User: The target is a CopG family transcriptional regulator: MNRKIGIVGIIVAERNKNAPLVNQILSEHAEIILARMGIPQKETDTGFISLFVEGNTDRIGSLTGKLGMIKGVTVKSLLISEKEKK
The starting nanobody is: EVQLVESGGGQVETGGSLRLSCQASGSLSDLQGVAWFRQRPGKEREFVATIRISDGITTYGSSVKGRFTISRDNAKSTVYLQMNSLKPEDTAVYYCYALSDSGPSWGQGTQVTVSS

Predicted structure:
């Protein structure tokens, strides 16, 4: 089982420019996103998004990989493997 | 908007190599990034590799890291996936994916079959 649970942190520079594409990618991955919190920093046109995620490694990799394509977007994750039951 | 055409798929023996190509309809400089995904039999489409166009930074799925390499040729508007040390579990339809400011685009896919 390649299932993971954890958090994904996203820093969105040039938020007015980048937010639509970031939000589209988040919407595409709604099934692995358990919770979302966003904090804008209007003075620097920057946003911070925190996600609680649960899903297989490939779906989480899709999310972080696609977000990481965007110039000005930084993505970091902290994930724990789910243990298999006996 | 962006049209993507994959090529280079086929049948190869375990341990072999293939190079997939994804040609984009416009300049790669119009894209944020290009990626490869694959769909193995009976499974959901899964992440393989990405390249960010602005600076060339690449990322890889854990099952392919060290064996696959994503690269690009800006002059040909083409992104490649070099697949080495192929295994039967790499058998899948491989899809090219491009992200532009207007959103994502997908290719139609190319079949890769790795025989034991």
């Amino acid at each position: 089982m390649n299932r993971k649970i954890g958090i994904v942190g996203i820093i969105v520079a040039e938020r007015n420019k980048n937010a639509p594409l970031v939000n589209q990618i988040l919407s595409e991955h709604a099934e692995i996103i358990l919770a979302r919190m966003g904090i804008p920093q209007k003075e620097t046109d920057t946003g911070f998004i925190s996600l609680f995620v649960e899903g297989n490694t490939d779906r989480i990799g899709s999310l972080t990989g696609k977000l990481g394509m965007i110039k000005g977007v930084t993505v970091k994750s902290l994930l724990i493997s789910e243990k298999e039951k006996k | 908007e962006v049209q993507l055409v994959e090529s280079g798929g086929g049948q190869v023996e375990t341990g072999g190599s293939l190079r997939l190509s994804c040609q984009a309809s416009g300049s790669l400089s119009d894209l944020q990034g290009v990626a490869w995904f694959r769909q193995r039999p009976g499974k959901e489409r899964e992440f393989v590799a990405t390249i960010r166009i602005s600076d060339g930074i690449t990322t890889y799925g854990s099952s392919v890291k060290g064996r696959f390499t994503i690269s690009r040729d800006n002059a040909k508007s083409t992104v490649y996936l070099q697949m080495n040390s192929l295994k039967p579990e790499d058998t899948a339809v491989y899809y090219c994916y491009a992200l532009s400011d207007s959103g994502p685009s997908w290719g139609q896919g190319t079949q890769v079959t790795v025989s034991s």
Where do they meet?

Expert: At a mostly helical target patch including Leu21, Ile25, Lys66 and Met69, plus loop residues Ile70 and Lys71. Numbering is sequential along each chain. All structures and outcomes are computational predictions, not measurements. Each trial mutates the baseline, the best nanobody so far.

User: Predict how histidine in place of Gln32, with isoleucine in place of Leu99, affects complex formation.

Expert: It is predicted to be favoured, and both mutations enter the baseline. In CDR1, His32 keeps the contact with target Ile70 and the hydrogen bond to Lys71's backbone, and adds Leu21. In CDR3, Ile99 trades target Ile25 for Lys66. Binder Ala35 and Pro104 gain target Met69 and Gln24, respectively. Neither mutation can be credited alone.

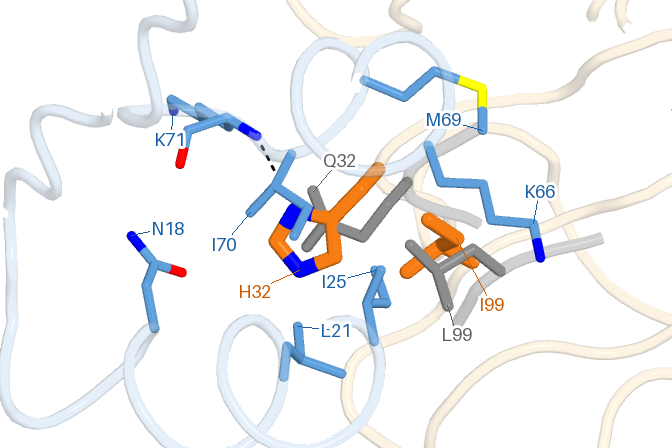
His32 and Ile99 near target Leu21 and Ile70, with old side chains gray, new ones orange and target residues blue. In every panel, a dashed line is a polar contact in that particular model; some don't hold up in repeat predictions, and the text doesn't count them.

User: What is expected from aspartate in place of Ser54, with valine in place of Asp101?

Expert: Probably greatly diminished binding. Position 54 in CDR2 still meets target Lys71, while 101 in CDR3 loses its faint contact with Lys17 and Leu21. Removing a negative charge near Lys17 may contribute.

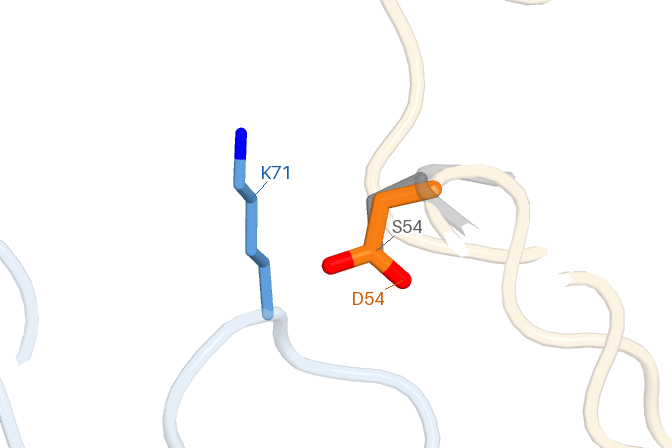
Aspartate in place of Ser54, beside target Lys71.

User: Does asparagine in place of Arg52 make a stronger or weaker binder?

Expert: A weaker one, as modelled. This CDR2 arginine lies against target Met69, whereas asparagine only grazes Gly68 through Lys71, suggesting that reach matters.

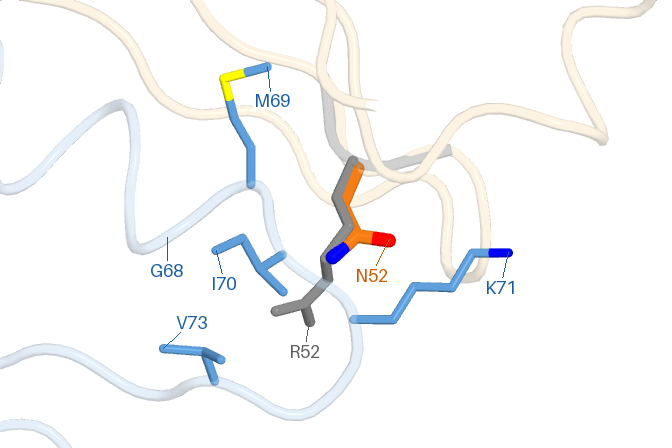
Asparagine in place of Arg52, near target Gly68 and Met69.

User: Report the expected outcome of threonine in place of Ala35, with arginine in place of Tyr97.

Expert: Likely severely impaired binding. Ala35 in CDR1 and Tyr97 in CDR3 both contact target Met69, and the variant cannot be placed reliably. Polarity or charge may suit that greasy side chain poorly.

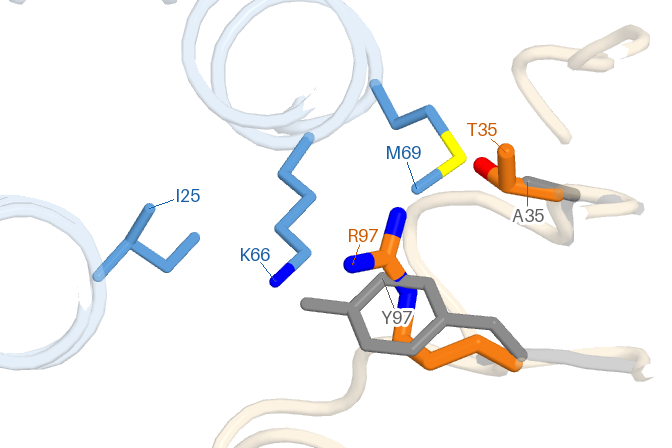
Thr35 and Arg97 laid onto the baseline pose, near target Lys66 and Met69.

User: Is tyrosine in place of His32, with leucine in place of Ile99, a help or a hindrance?

Expert: A large predicted hindrance. Both baseline residues touch target Leu21 and Ile70, but the variant has no dependable arrangement. The starting design accommodates Leu99, so suspicion falls on the bulky tyrosine.

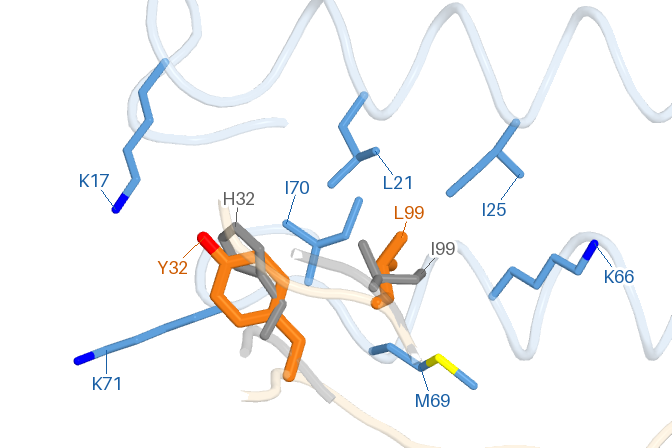
Tyr32 and Leu99, with target Leu21, Ile70 and Lys71.

User: How does tryptophan in place of Tyr97 affect complex formation?

Expert: It is predicted to be strongly disfavoured. Tryptophan keeps target Lys66 and Met69, but binder Ile99 loses both, and binder Glu44 loses its salt bridge to target Arg59. The larger ring may shift this baseline's fit.

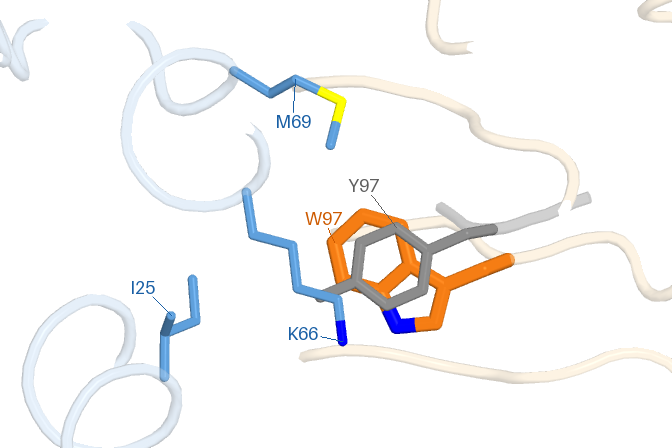
Tryptophan in place of Tyr97, beside target Lys66 and Met69.

User: What is expected from valine in place of Ile99?

Expert: Probably diminished binding. Isoleucine reaches target Leu21, Lys66, Met69 and Ile70. Valine, one carbon smaller, keeps only Leu21 and apparently underfills the space.

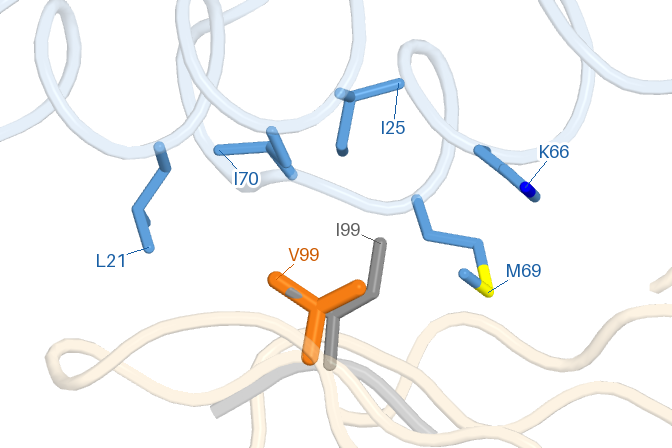
Valine in place of Ile99, with target Leu21, Met69 and Ile70.

User: Is binding stronger or weaker with methionine in place of Asp101?

Expert: Much weaker, by prediction. Aspartate only brushes target Lys17 and Leu21, yet methionine leaves no trustworthy pose. Its charge may matter more than those light contacts suggest.

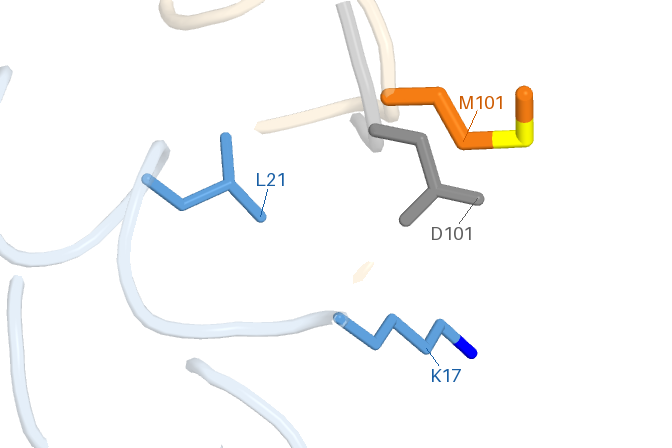
Met101 laid onto the baseline pose, near target Lys17 and Leu21.

User: Report on asparagine in place of Gly33, with methionine in place of Ala35.

Expert: Binding is expected to be badly impaired. Gly33 skims target Met69 and Ala35 rests against it. Enlarging both CDR1 residues leaves the placement uncertain, possibly through crowding.

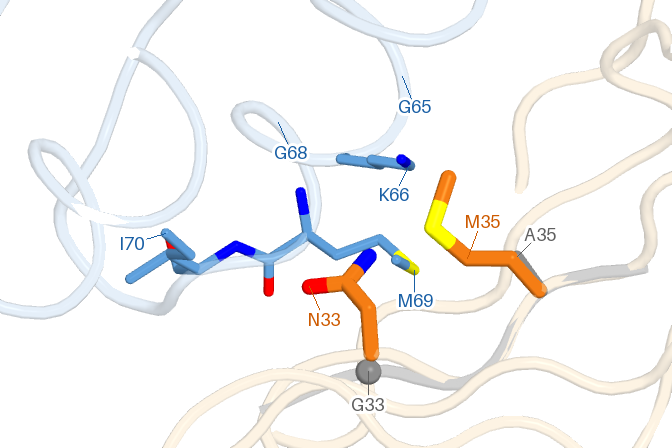
Asn33 and Met35 laid onto the baseline pose, around target Met69.

User: What is your verdict on phenylalanine in place of His32?

Expert: A major hindrance in the prediction, with no reliable pose. Histidine combines packing against target Leu21 and Ile70 with a hydrogen bond to Lys71's backbone. Together with the tyrosine variant, this suggests that six-membered rings fit poorly.

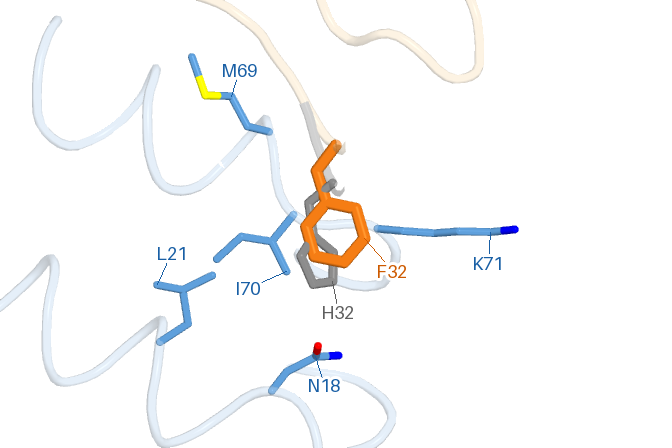
Phenylalanine in place of His32, with target Leu21, Ile70 and Lys71.

User: Predict the effect of glycine in place of Thr50.

Expert: Complex formation is predicted to be favoured, so Gly50 joins the baseline. This CDR2 position gives up packing against target Gly65 and Met69, now merely grazing the latter. However, binder Phe47 gains Gly65, and binder Arg52 hydrogen-bonds to target Val73's backbone. Removing the side chain may let its neighbours settle closer.

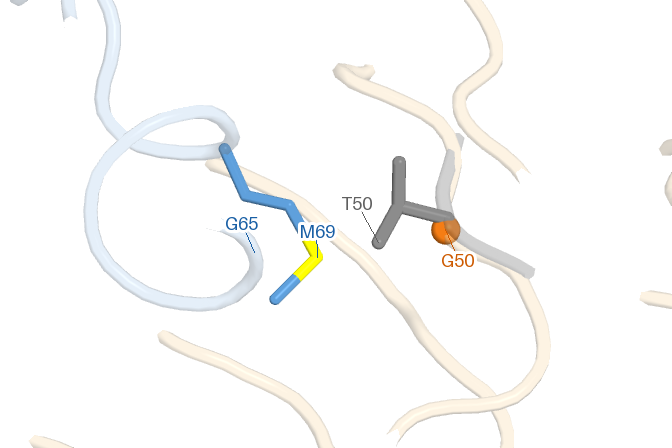
Glycine in place of Thr50, near target Gly65 and Met69.

User: What is expected from threonine in place of Asp101?

Expert: Probably much diminished binding. In this baseline, Asp101 forms a salt bridge with target Lys17, while neutral threonine makes no lasting contact. Binder His32 and Arg52 also lose their hydrogen bonds to target Lys71 and Val73, respectively.

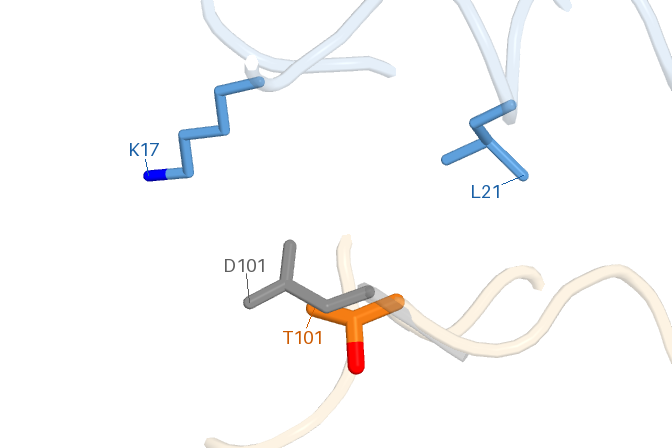
Threonine in place of Asp101, near target Lys17 and Leu21.

User: Does tryptophan in place of Gly103 strengthen or weaken binding?

Expert: It is predicted to weaken it greatly. This CDR3 glycine lightly touches target Leu21 and Gln24. Tryptophan yields no credible placement, perhaps because of its bulk or the loss of glycine's flexibility.

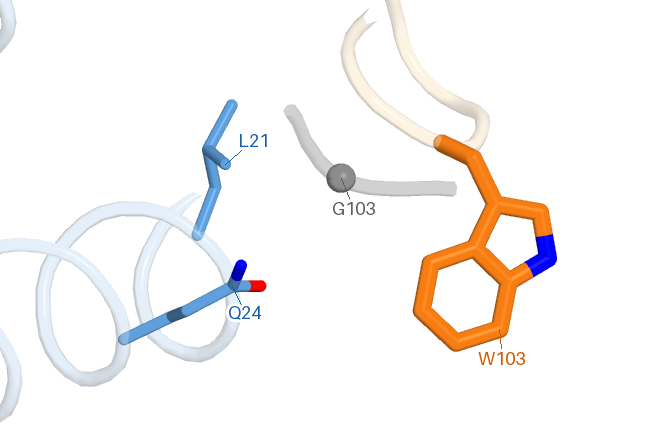
Tryptophan in place of Gly103, with target Leu21 and Gln24.

User: Report on glutamate in place of Gly50, with leucine in place of Ile51.

Expert: Binding is expected to be impaired. Glu50 presses against target Met69, which position 51 still only skims. Binder Phe47 and Arg52 lose the contacts gained with Gly50, and His32 loses target Leu21. Refilling position 50 plausibly undoes the closer fit, though Leu51 may contribute.

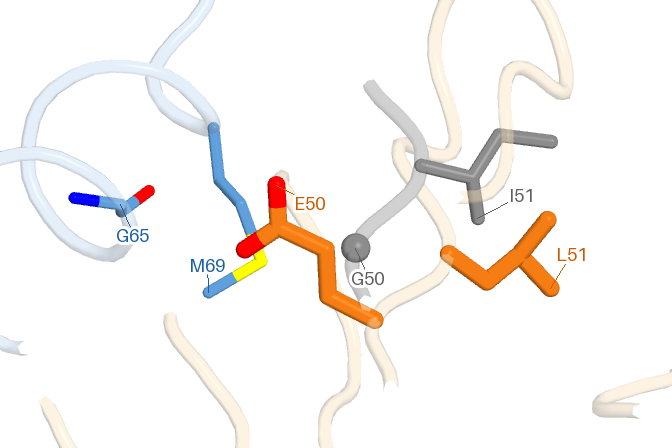
Glu50 and Leu51, near target Gly65 and Met69.

User: Does asparagine in place of Tyr97 help or hinder?

Expert: It is predicted to hinder severely. Tyrosine's ring covers target Lys66 and Met69, while asparagine gives no settled pose. A small polar group probably cannot replace that broad surface.

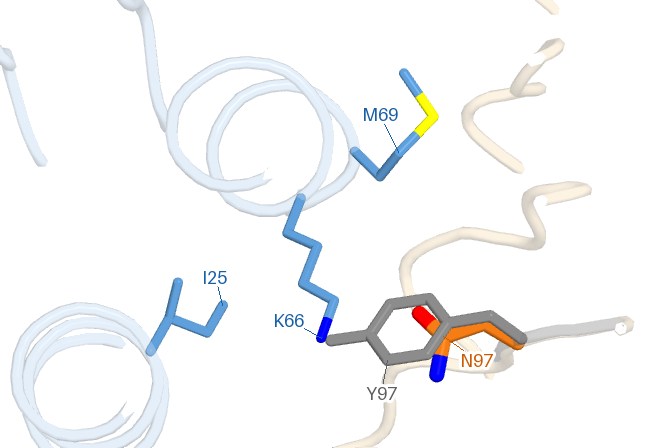
Asparagine in place of Tyr97, with target Lys66 and Met69.

User: Predict the effect of serine in place of His32, with lysine in place of Ser54.

Expert: Complex formation is predicted to be heavily disfavoured. Both original residues contact target Lys71, and the variant's position is unresolved. Serine may sacrifice packing, or the new lysine may repel Lys71.

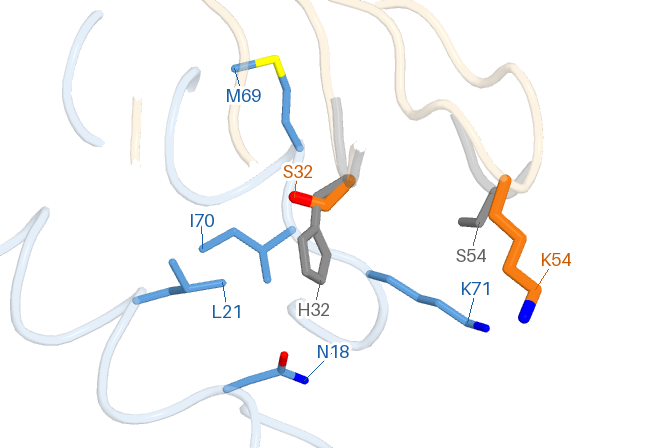
Ser32 and Lys54 laid onto the baseline pose, near target Ile70 and Lys71.

User: What is expected from serine in place of Gly103?

Expert: Probably sharply diminished binding. The faint contacts with target Leu21 and Gln24 disappear, and binder His32 swaps packing against Leu21 for Lys71. Since even serine is costly, the loop may need glycine's backbone freedom.

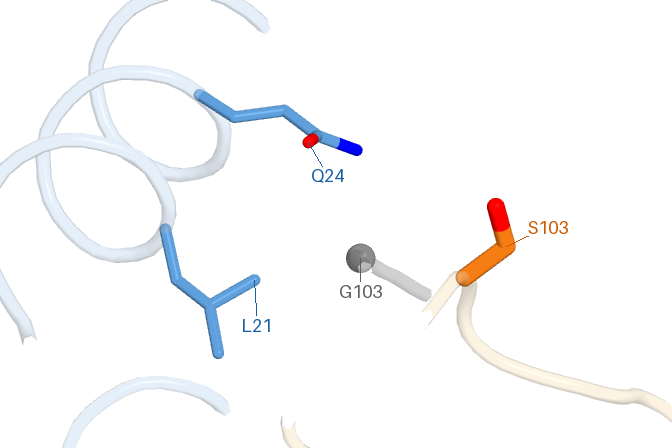
Serine in place of Gly103, near target Leu21 and Gln24.

User: Is binding stronger or weaker with arginine in place of Ala35 and glutamine in place of Ser54?

Expert: Far weaker, as computed. The originals contact target Met69 and Lys71, respectively, and no convincing complex emerges without them. Crowding at 35 is plausible, but no trial so far isolates it.

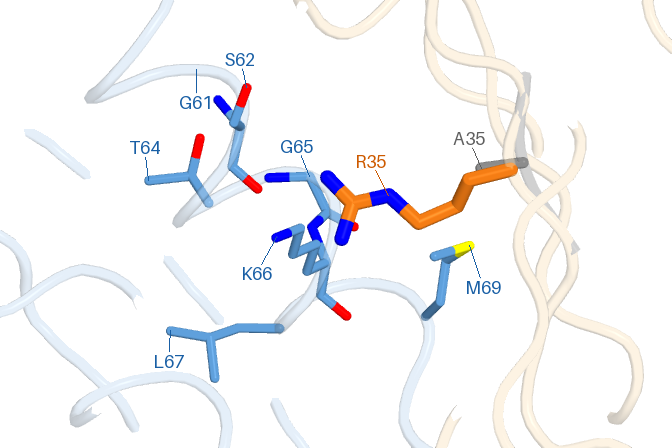
Arg35 laid onto the baseline pose, near target Gly65 and Met69.

User: Report on tryptophan in place of Tyr97 in the current baseline.

Expert: Binding is expected to improve, and Trp97 is kept. Like tyrosine, it contacts target Lys66 and Met69. Binder Ile99 again loses both, and Ala35 loses Met69. This time, however, Ile99 gains target Ile25, His32 packs against target Lys71, and Arg52 hydrogen-bonds to target Ile70's backbone. Only Gly50 distinguishes this from the earlier Trp97 trial, so the space it frees may let the interface accommodate the ring.

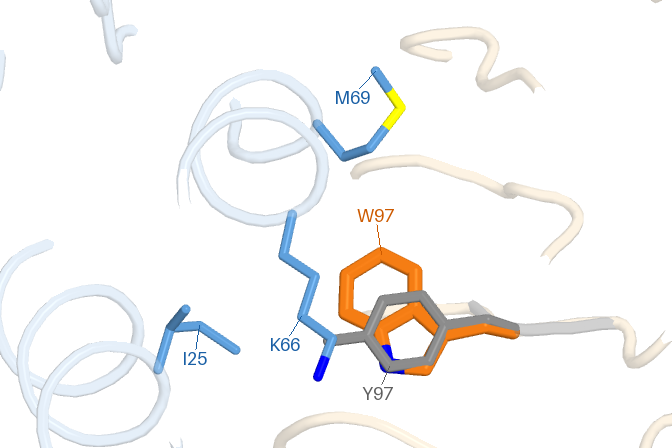
Tryptophan in place of Tyr97, with target Ile25, Lys66 and Met69.

User: Which design is best overall?

Expert: The one with His32, Gly50, Trp97 and Ile99, predicted to be far better than the start, with a confidently modelled interface: EVQLVESGGGQVETGGSLRLSCQASGSLSDLHGVAWFRQRPGKEREFVAGIRISDGITTYGSSVKGRFTISRDNAKSTVYLQMNSLKPEDTAVYYCWAISDSGPSWGQGTQVTVSS

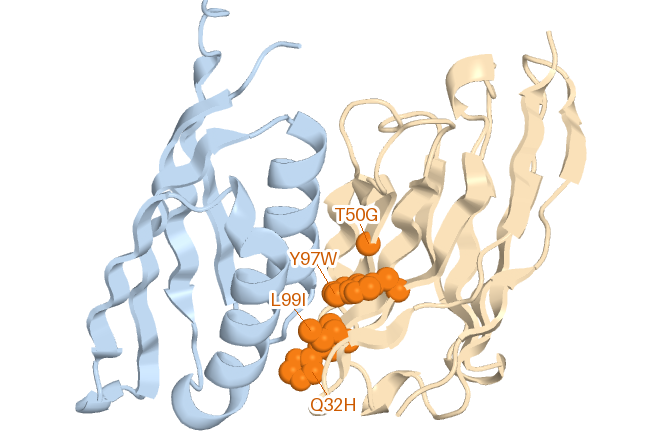
The final complex, with the target pale blue, the binder pale orange and changed side chains as orange spheres.

User: What does this target want from a binder?

Expert: The predictions favour close packing over its hydrophobic patch, edged with backbone hydrogen bonds. Binder Ile99 supplies enough hydrophobic bulk for target Leu21, Ile25 and Ile70. An aromatic at 97 covers target Lys66 and Met69, with tryptophan favoured only alongside Gly50. The binder's compact, polar His32 and long Arg52 bond to the target backbone between Gly68 and Val73.

In the framework, Phe37 and Phe47 lie against the target helix and Glu44 pairs with target Arg59, though none of these is varied.

The predictions also favour keeping binder Asp101 near target Lys17, glycine at 50 and 103, and, less certainly, alanine at 35. They disfavour six-membered rings at 32, shorter side chains at 52, 97 or 99, and neutral replacements at 101.